Interviewer: The target is a DUF2470 domain-containing protein from an Acidimicrobiia bacterium, possibly just one domain of it. The binder is a minibinder of 90 residues.
Target sequence: MSHGKHLDPVQHLNDDHADDLLAVARAFGGIPDATSAQAESVDSYGIDLVLATARGPAAARVGFTEPVGDADPAGLQAAFTELTHSARLALAAESNESNTP
Starting design: MSLREIDRELVRAVRAGDDERVRRLKERMERYFDRLAERRGLDVELEISVAEVKDKNGNPIRRYSRPVFFFEKKTGKPRLPKEALGERLN

The two are predicted to dock like this:
Amino acid sequence: MSHGKHLDPVQHLNDDHADDLLAVARAFGGIPDATSAQAESVDSYGIDLVLATARGPAAARVGFTEPVGDADPAGLQAAFTELTHSARLALAAESNESNTP
Amino acid sequence: MSLREIDRELVRAVRAGDDERVRRLKERMERYFDRLAERRGLDVELEISVAEVKDKNGNPIRRYSRPVFFFEKKTGKPRLPKEALGERLN
Repeated sequence: MSHGKHLDPVQHLNDDHADDLLAVARAFGGIPDATSAQAESVDSYGIDLVLATARGPAAARVGFTEPVGDADPAGLQAAFTELTHSARLALAAESNESNTP
Repeated sequence: MSLREIDRELVRAVRAGDDERVRRLKERMERYFDRLAERRGLDVELEISVAEVKDKNGNPIRRYSRPVFFFEKKTGKPRLPKEALGERLN
């Protein structure tokens, strides 16, 4: 029966990686004060996010730096890990700018 | 061209460094969202960005993103139509 896939990488991200999604939204979604982010879709090329912001809901699509092969869950996980890592580095660079003496 | 096709082609064009193709795909995406906003009676604020990031080896590579807001024309109230999320309508 179903096997797993689906399996839902969207649900997995939302259930287990909500803080990572928020970092992606703040770093790359153009909305540094977003208060939450939920994944709406994930495919071989990127993710779609719904964002909560002070100006109301927004959508953002964030592309991977290279496509993931079909039926490659490890590759998809690696792409999301890279995206999250890049987002947190970008946010850390902004925070250091704000925390100068 | 569908929104998903434009999204895929942007990943490829950005990765290839094909700046002319990136420019043409951005225009197509702007047209997609302008048509969607007109059909729904909304104003749209779209930005299509290409950011330089580092890969795991520290080498620069590029990533595109496209945040978008929609607002009712008369009130300015925010709205987010389903088509902005890549879902098929109806």
How does this design sit on the target?

Designer: Mostly through its second strand, residues 61 to 71, which pairs backbone to backbone with the target's A59, R61 and G63. On that strand, the binder's F69 covers the target's I31, T53, R55 and A58, while R63 reaches F28, V62, T65 and L83. Helix 1 sets D7 against the target's R61, R12 against Y45 and R15 against E66. Loop residues P78, L80 and L85 lie over the stretch from G56 to A59, plus E40 and V50. The structures and the binding outcomes here are all computed estimates; nothing has been measured.

Interviewer: The first mutant combines I61V and R66Y, both on strand 2. Does it hold on to the target more tightly?

Designer: Seemingly yes, by prediction, so both substitutions carry forward into the current lead. V61 still touches the target's T65. R66 had a salt bridge with D48 but sat close to R61, a like charge. Y66 gives up the bridge and keeps both the backbone pairing and the packing on R61. Removing that repulsion may help, though the two substitutions weren't separated.

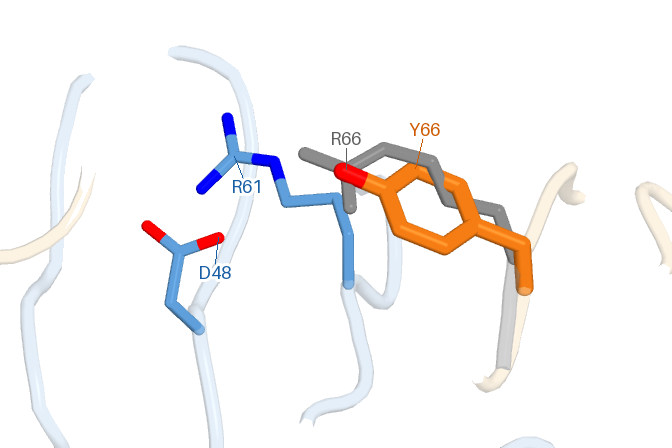
R66Y beside the target's D48 and R61, with the old side chain in gray, the new one in orange and the target's residues in blue. In every panel, a dashed line is a polar contact in that particular model; a bond that most other predictions lack is treated as absent in the text.

Interviewer: Next come E45L and A51E on strand 1, with F69V on strand 2. Does predicted binding go down?

Designer: Yes, it goes down a long way, and the current lead stays. L45 loses the salt bridge to the target's R55, and residue 51 hardly meets the target either way. V69 keeps only a faint touch on A58, where F69 also covered I31 and T53. Valine is probably too small to fill that patch, but the mutant can't say which substitution costs most.

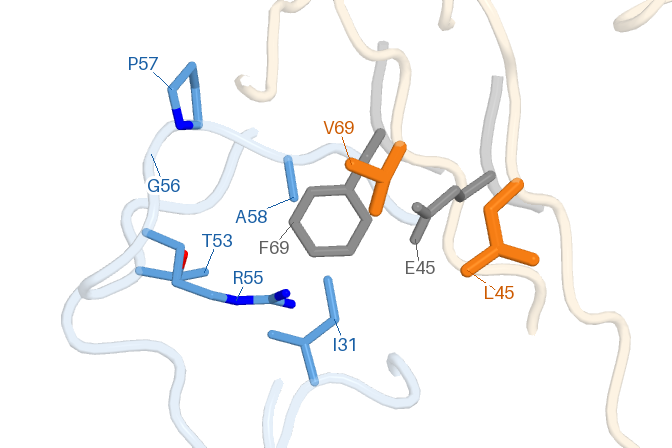
F69V and E45L near the target's I31, T53, R55, G56, P57 and A58.

Interviewer: What about V53A, R63M and F69Y together? Better or worse than the current lead?

Designer: Far worse, according to the predictions. A53 still meets the target's F28. M63 keeps F28 and L83 but loses V62, G63 and T65, along with the H-bond to G63's backbone and the salt bridge with E82. Y69 swaps T53 for R55. Methionine has no charge to offer E82, which may be part of the loss.

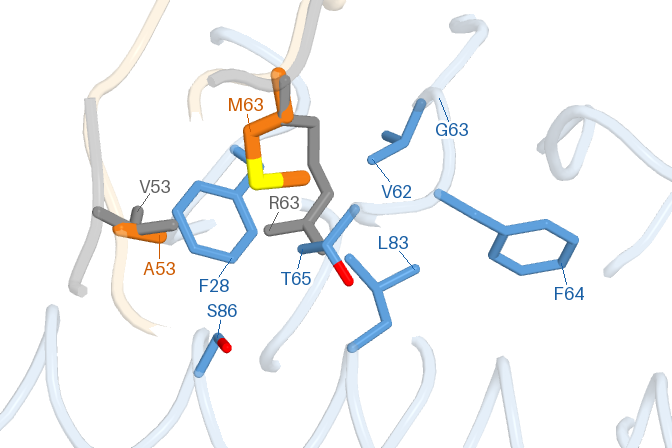
R63M and V53A near the target's F28, V62, G63, F64, T65, L83 and S86.

Interviewer: Then a gentler set: D7E on helix 1, R63K on strand 2 and L89V in the C-terminal loop. Does it improve binding, or is it a liability?

Designer: It's predicted to be a large liability. E7 keeps its salt bridge with the target's R61. K63 keeps the H-bond to G63's backbone and gains one to T65, but drops the salt bridge with E82 and the packing on V62 and G63. V89 lets go of E40. Lysine's slimmer end may cover less surface than arginine's, but that hardly accounts for so big a drop.

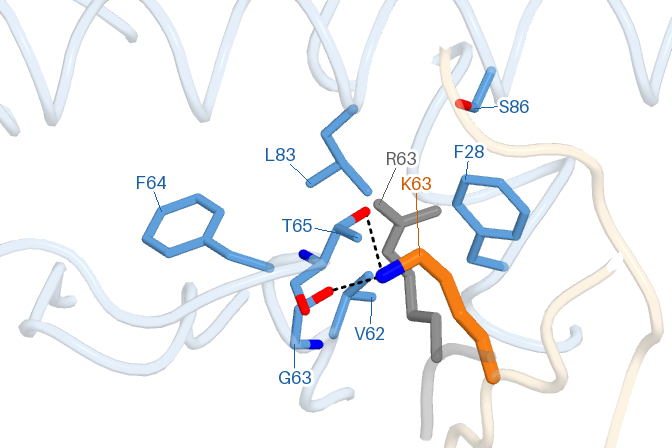
R63K near the target's F28, V62, G63, F64, T65, L83 and S86.

Interviewer: R15H on helix 1 and P81I in the loop. Does this mutant grip more tightly?

Designer: Seemingly not; its predicted grip loosens. H15 still packs on the target's E66 and adds an H-bond to T65's backbone, but the salt bridge with E66 is gone. I81 loses P57, A58 and A59, all of which P81 touched. Histidine is mostly uncharged at neutral pH, so it likely answers E66 less well. The two losses can't be told apart.

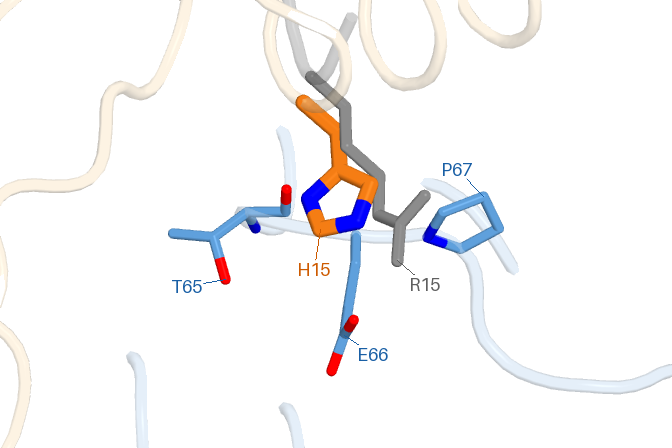
R15H near the target's T65, E66 and P67.

Interviewer: D7L with F69Y. Is predicted binding going down?

Designer: Yes, it goes down. L7 still packs on the target's R61, but leucine can't form the salt bridge that D7 made there. It does escape the like charge of D43. Y69 again trades T53 for R55, while keeping I31 and A58. The lost charge pair is a reasonable suspect, not a proven one.

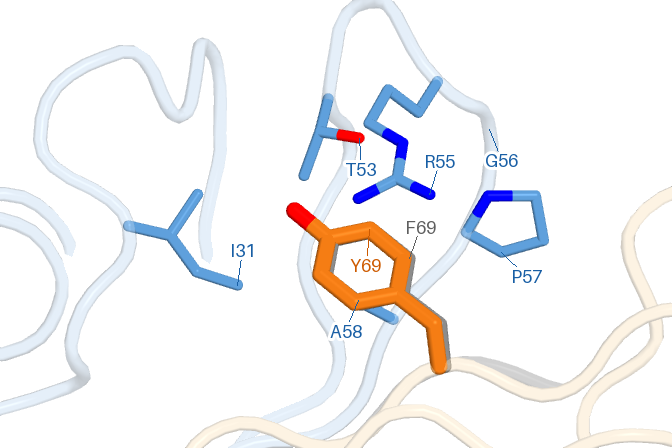
F69Y near the target's I31, T53, R55, G56, P57 and A58.

Interviewer: Three loop substitutions now: L80K, P81T and L89F. How does the mutant compare with the current lead?

Designer: It's predicted to be worse. K80 only grazes the target's P57, T81 keeps A58 and A59 but loses P57, and F89 no longer meets E40. A charged lysine probably suits the surface around P57 poorly, though all three positions lose something.

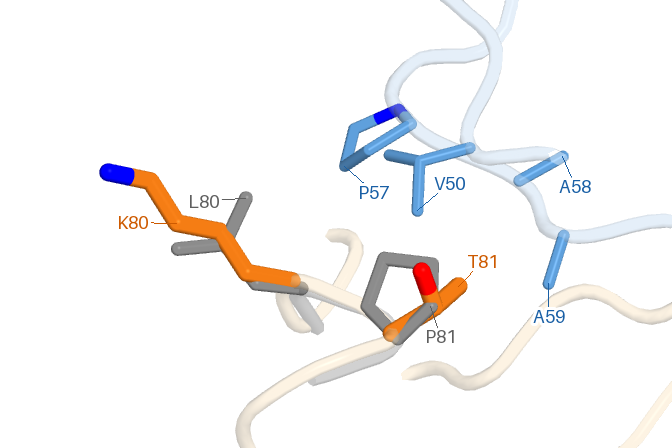
P81T and L80K near the target's V50, P57, A58 and A59.

Interviewer: D7E, E45D and F69M. An improvement or a liability?

Designer: A large liability, by prediction. E7 holds its salt bridge with the target's R61, but D45 loses the one with R55; aspartate is a carbon shorter than glutamate. M69 touches R55 and A58 and gives up I31 and T53. The blame stays shared.

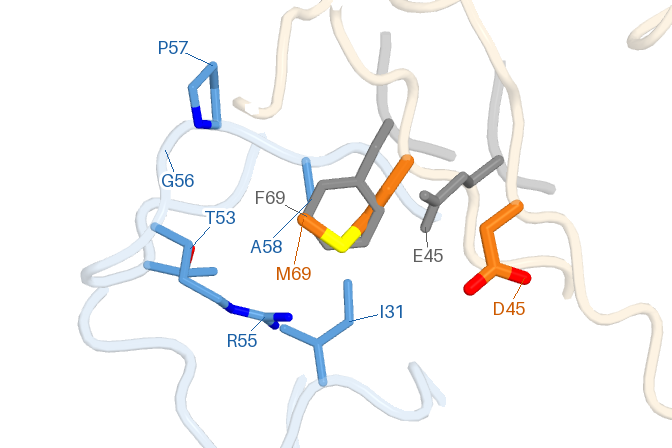
F69M and E45D near the target's I31, T53, R55, G56, P57 and A58.

Interviewer: P67H and F69W on strand 2, with L85F in the loop. Does this one hold on more tightly?

Designer: Seemingly yes, the model predicts, and all three substitutions join the current lead. H67 keeps the target's G29, G30 and I31, adds A60, and H-bonds to G29's backbone. W69 covers I31, T53, R55 and A58, with H-bonds to T53 and to G56's backbone. F85 spreads over E40, D48, L49, V50 and A59, where L85 had barely met A59. Larger aromatic side chains likely cover more of this surface, but the gain belongs to the trio.

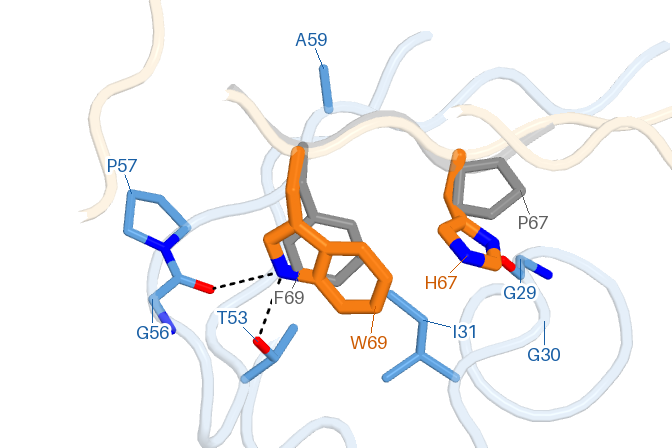
F69W and P67H near the target's G29, G30, I31, T53, G56, P57 and A59.

Interviewer: V11H, E45R and R62E. Does binding drop?

Designer: No, it's predicted to stay level, and the current lead stands. H11 keeps the target's Y45 but loses P67. R45 loses the salt bridge with R55, as expected when two positive charges face each other. Residue 62 barely meets the target before or after. Apparently the bridge from E45 isn't worth much, unless another substitution offsets its loss.

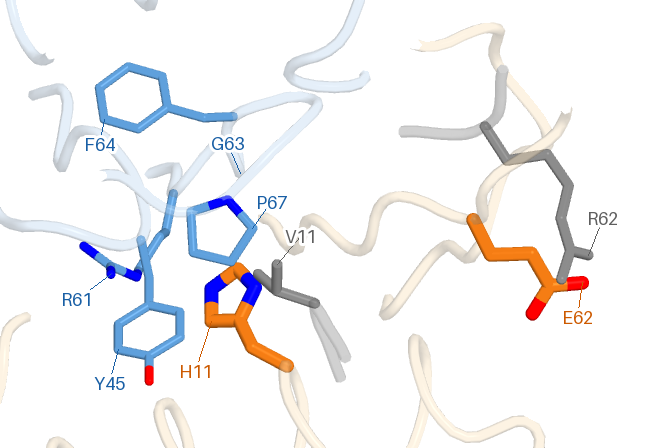
V11H and R62E near the target's Y45, R61, G63, F64 and P67.

Interviewer: H67R, W69Y and L80P. Better or worse?

Designer: Neither; the prediction is about the same. R67 loses the H-bond to G29's backbone and sits near the target's R55, a like charge. Y69 keeps W69's packing and adds P57, but keeps only the H-bond to T53. P80 holds on to P57 alone, while the neighbouring P81 regains P57, A58 and A59. That recovery may offset some of the losses.

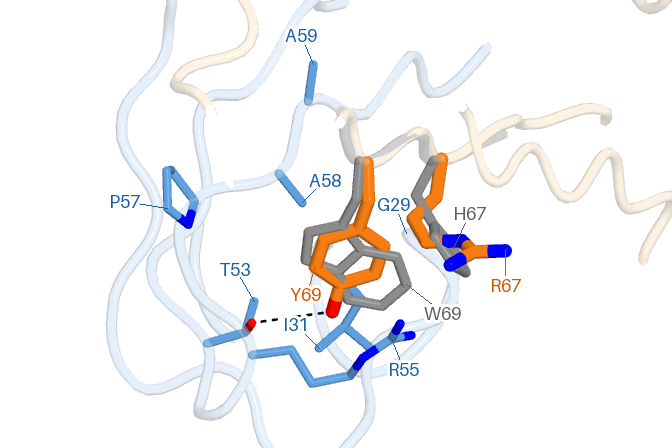
W69Y and H67R near the target's G29, I31, T53, R55, P57, A58 and A59.

Interviewer: S65K on strand 2 and F85Y in the loop. Help or liability?

Designer: A large liability, in the prediction. Yet K65 keeps S65's contacts with the target's F28 and V62, and Y85 loses only the packing on L49 while gaining an H-bond to its backbone. The contacts don't explain so large a fall.

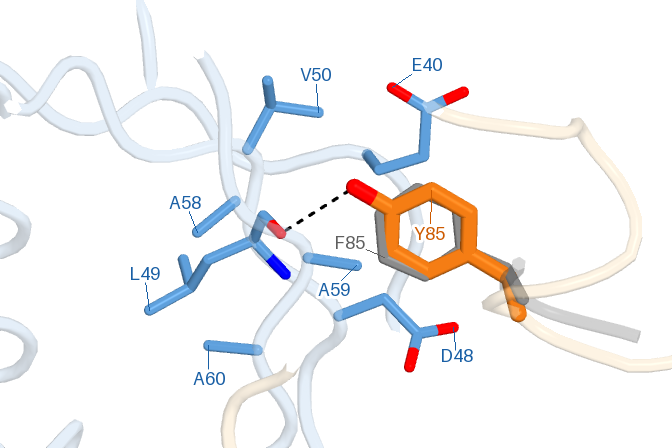
F85Y near the target's E40, D48, L49, V50, A58, A59 and A60.

Interviewer: V11K and H67Q. A tighter grip?

Designer: Seemingly not; the predicted grip loosens. K11 swaps its packing on the target's Y45 and P67 for an H-bond to F64's backbone. Q67 keeps G29 and I31 but loses G30, A60 and the H-bond to G29's backbone. Glutamine has no aromatic ring to lay on this surface, which may matter, but K11 could equally be responsible.

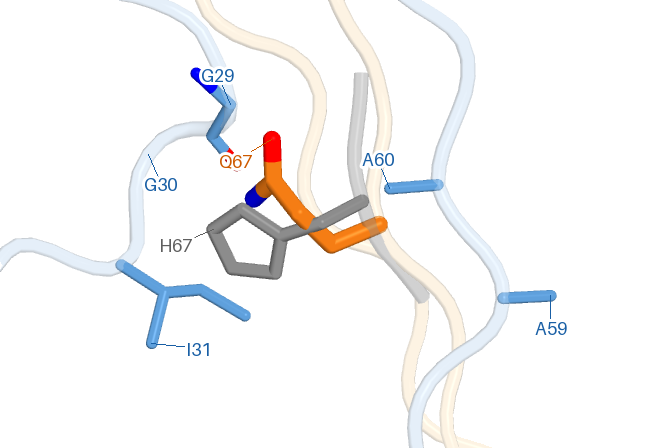
H67Q near the target's G29, G30, I31, A59 and A60.

Interviewer: V53I and L80D. Does binding go down?

Designer: No, it's expected to stay level. I53 still packs on the target's F28. D80 barely meets P57, having lost V50, A58 and A59, but P81 moves onto P57, A58 and A59. The neighbour may be compensating.

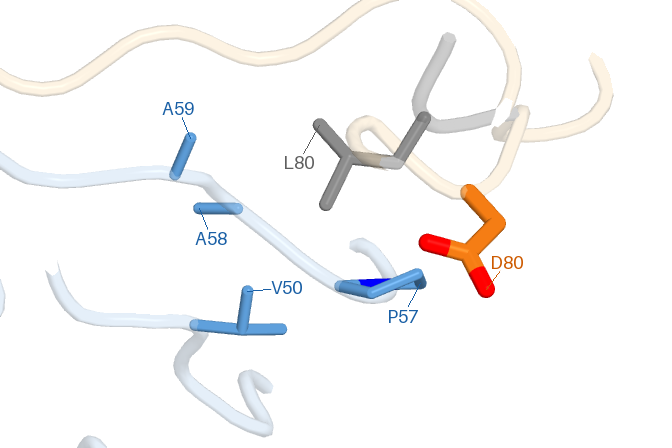
L80D near the target's V50, P57, A58 and A59.

Interviewer: R62M and Y66A. How do they fare against the current lead?

Designer: Worse, by prediction. M62 barely touches the target's T65, just as R62 did. A66 keeps the backbone pairing with R61 but loses the packing on it. Alanine is probably too small to reach, which makes Y66 the likelier culprit.

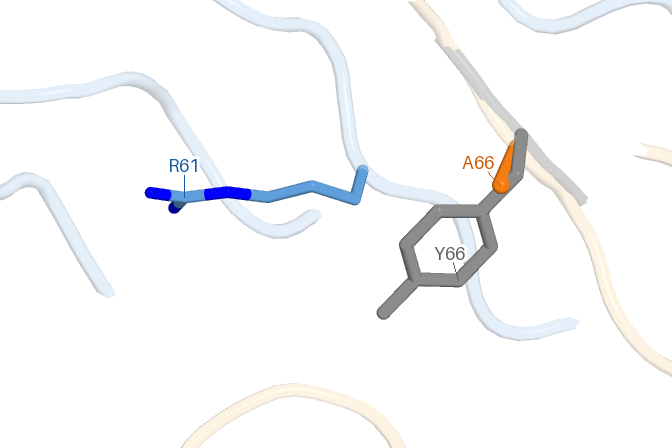
Y66A beside the target's R61.

Interviewer: S49F on strand 1 and P78A in the loop. Improvement or liability?

Designer: A predicted improvement, and both substitutions enter the current lead. S49 had no steady contact; F49 packs on the target's G30. A78 keeps G56 but gives up R55 and P57. The new aromatic contact plausibly outweighs that loss, though the pair was only tried together.

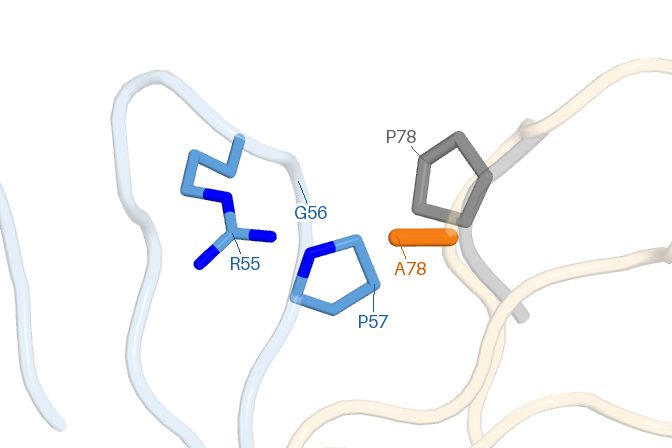
P78A near the target's R55, G56 and P57.

Interviewer: E45V and K56R. Does the mutant hold more tightly?

Designer: Seemingly not; its predicted grip stays similar. V45 can't make the salt bridge with the target's R55, and residue 56 touches nothing in either form. That again suggests the bridge contributes little.

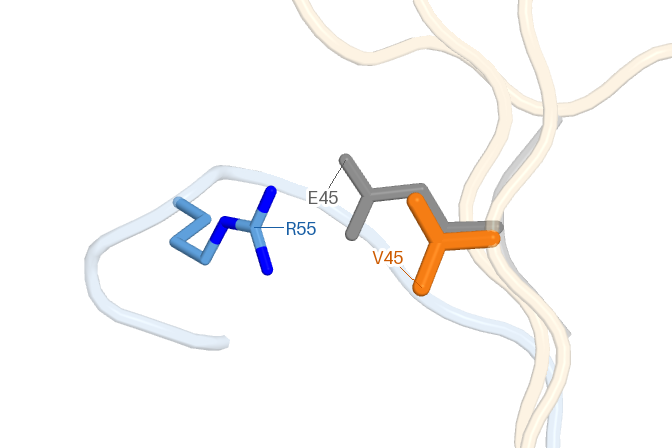
E45V near the target's R55.

Interviewer: K56L and R63L. Does binding fall?

Designer: No, it's predicted to stay level. L63 loses the salt bridge with the target's E82 and the H-bond to G63's backbone, but keeps F28, V62 and T65. L56 gains packing on E82 and H85, which may make up the difference.

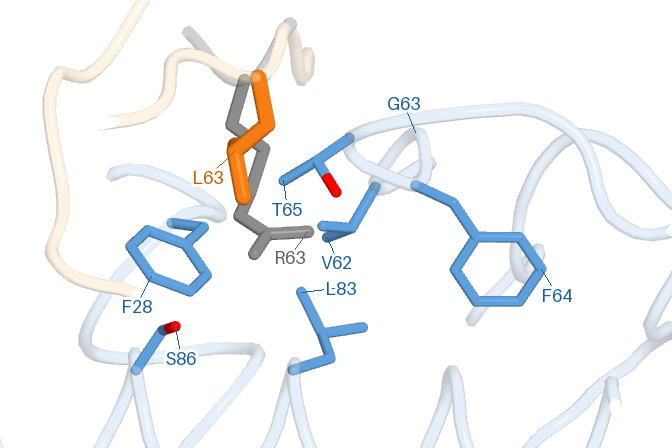
R63L near the target's F28, V62, G63, F64, T65, L83 and S86.

Interviewer: So which design finishes on top?

Designer: The S49F and P78A mutant, which also carries I61V, R66Y, P67H, F69W and L85F. It's predicted to bind far better than the starting design.
Final design: MSLREIDRELVRAVRAGDDERVRRLKERMERYFDRLAERRGLDVELEIFVAEVKDKNGNPVRRYSYHVWFFEKKTGKARLPKEAFGERLN

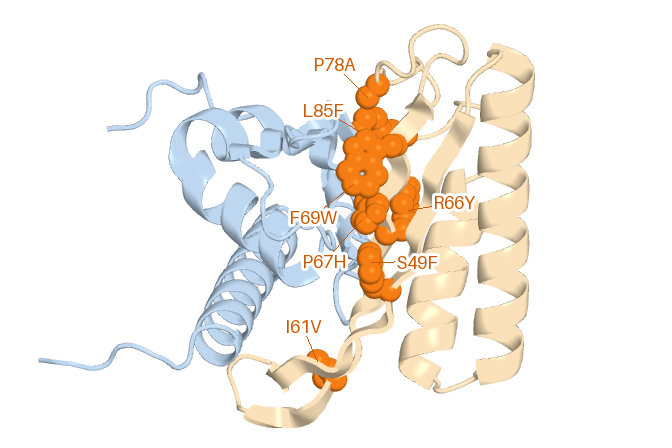
The whole final complex, with the target in pale blue, the binder in pale orange and the side chains that differ from the start as orange spheres.

Interviewer: What does this target want from a binder?

Designer: The predictions favor a strand paired with the target's A59, R61 and G63, carrying broad side chains. Position 69 wants a large aromatic, with tryptophan in the best design. Valine and methionine appeared only in much weaker mutants; tyrosine sat in two losing mutants and one level one. Position 66 favors tyrosine over alanine against R61, and position 67 suits histidine, with arginine level in company and glutamine in a losing pair. Phenylalanine at 85 and 49 came in with winning groups, so their separate shares are unknown.

On helix 1, keep D7 facing R61 and R15 facing E66; every mutant that changed either was predicted weaker, always alongside other substitutions. Position 63 is less clear: methionine and lysine came with large losses, yet leucine held level beside K56L. E45 looks free to change, since arginine and valine there left binding level. L80 tolerates proline or aspartate when P81 covers the same patch, while mutants that altered P81 itself lost ground.

What to avoid, then, is shrinking the side chains at 66 and 69, or judging a substitution by its contact count alone: S65K with F85Y kept nearly all its contacts and still fell far in the prediction.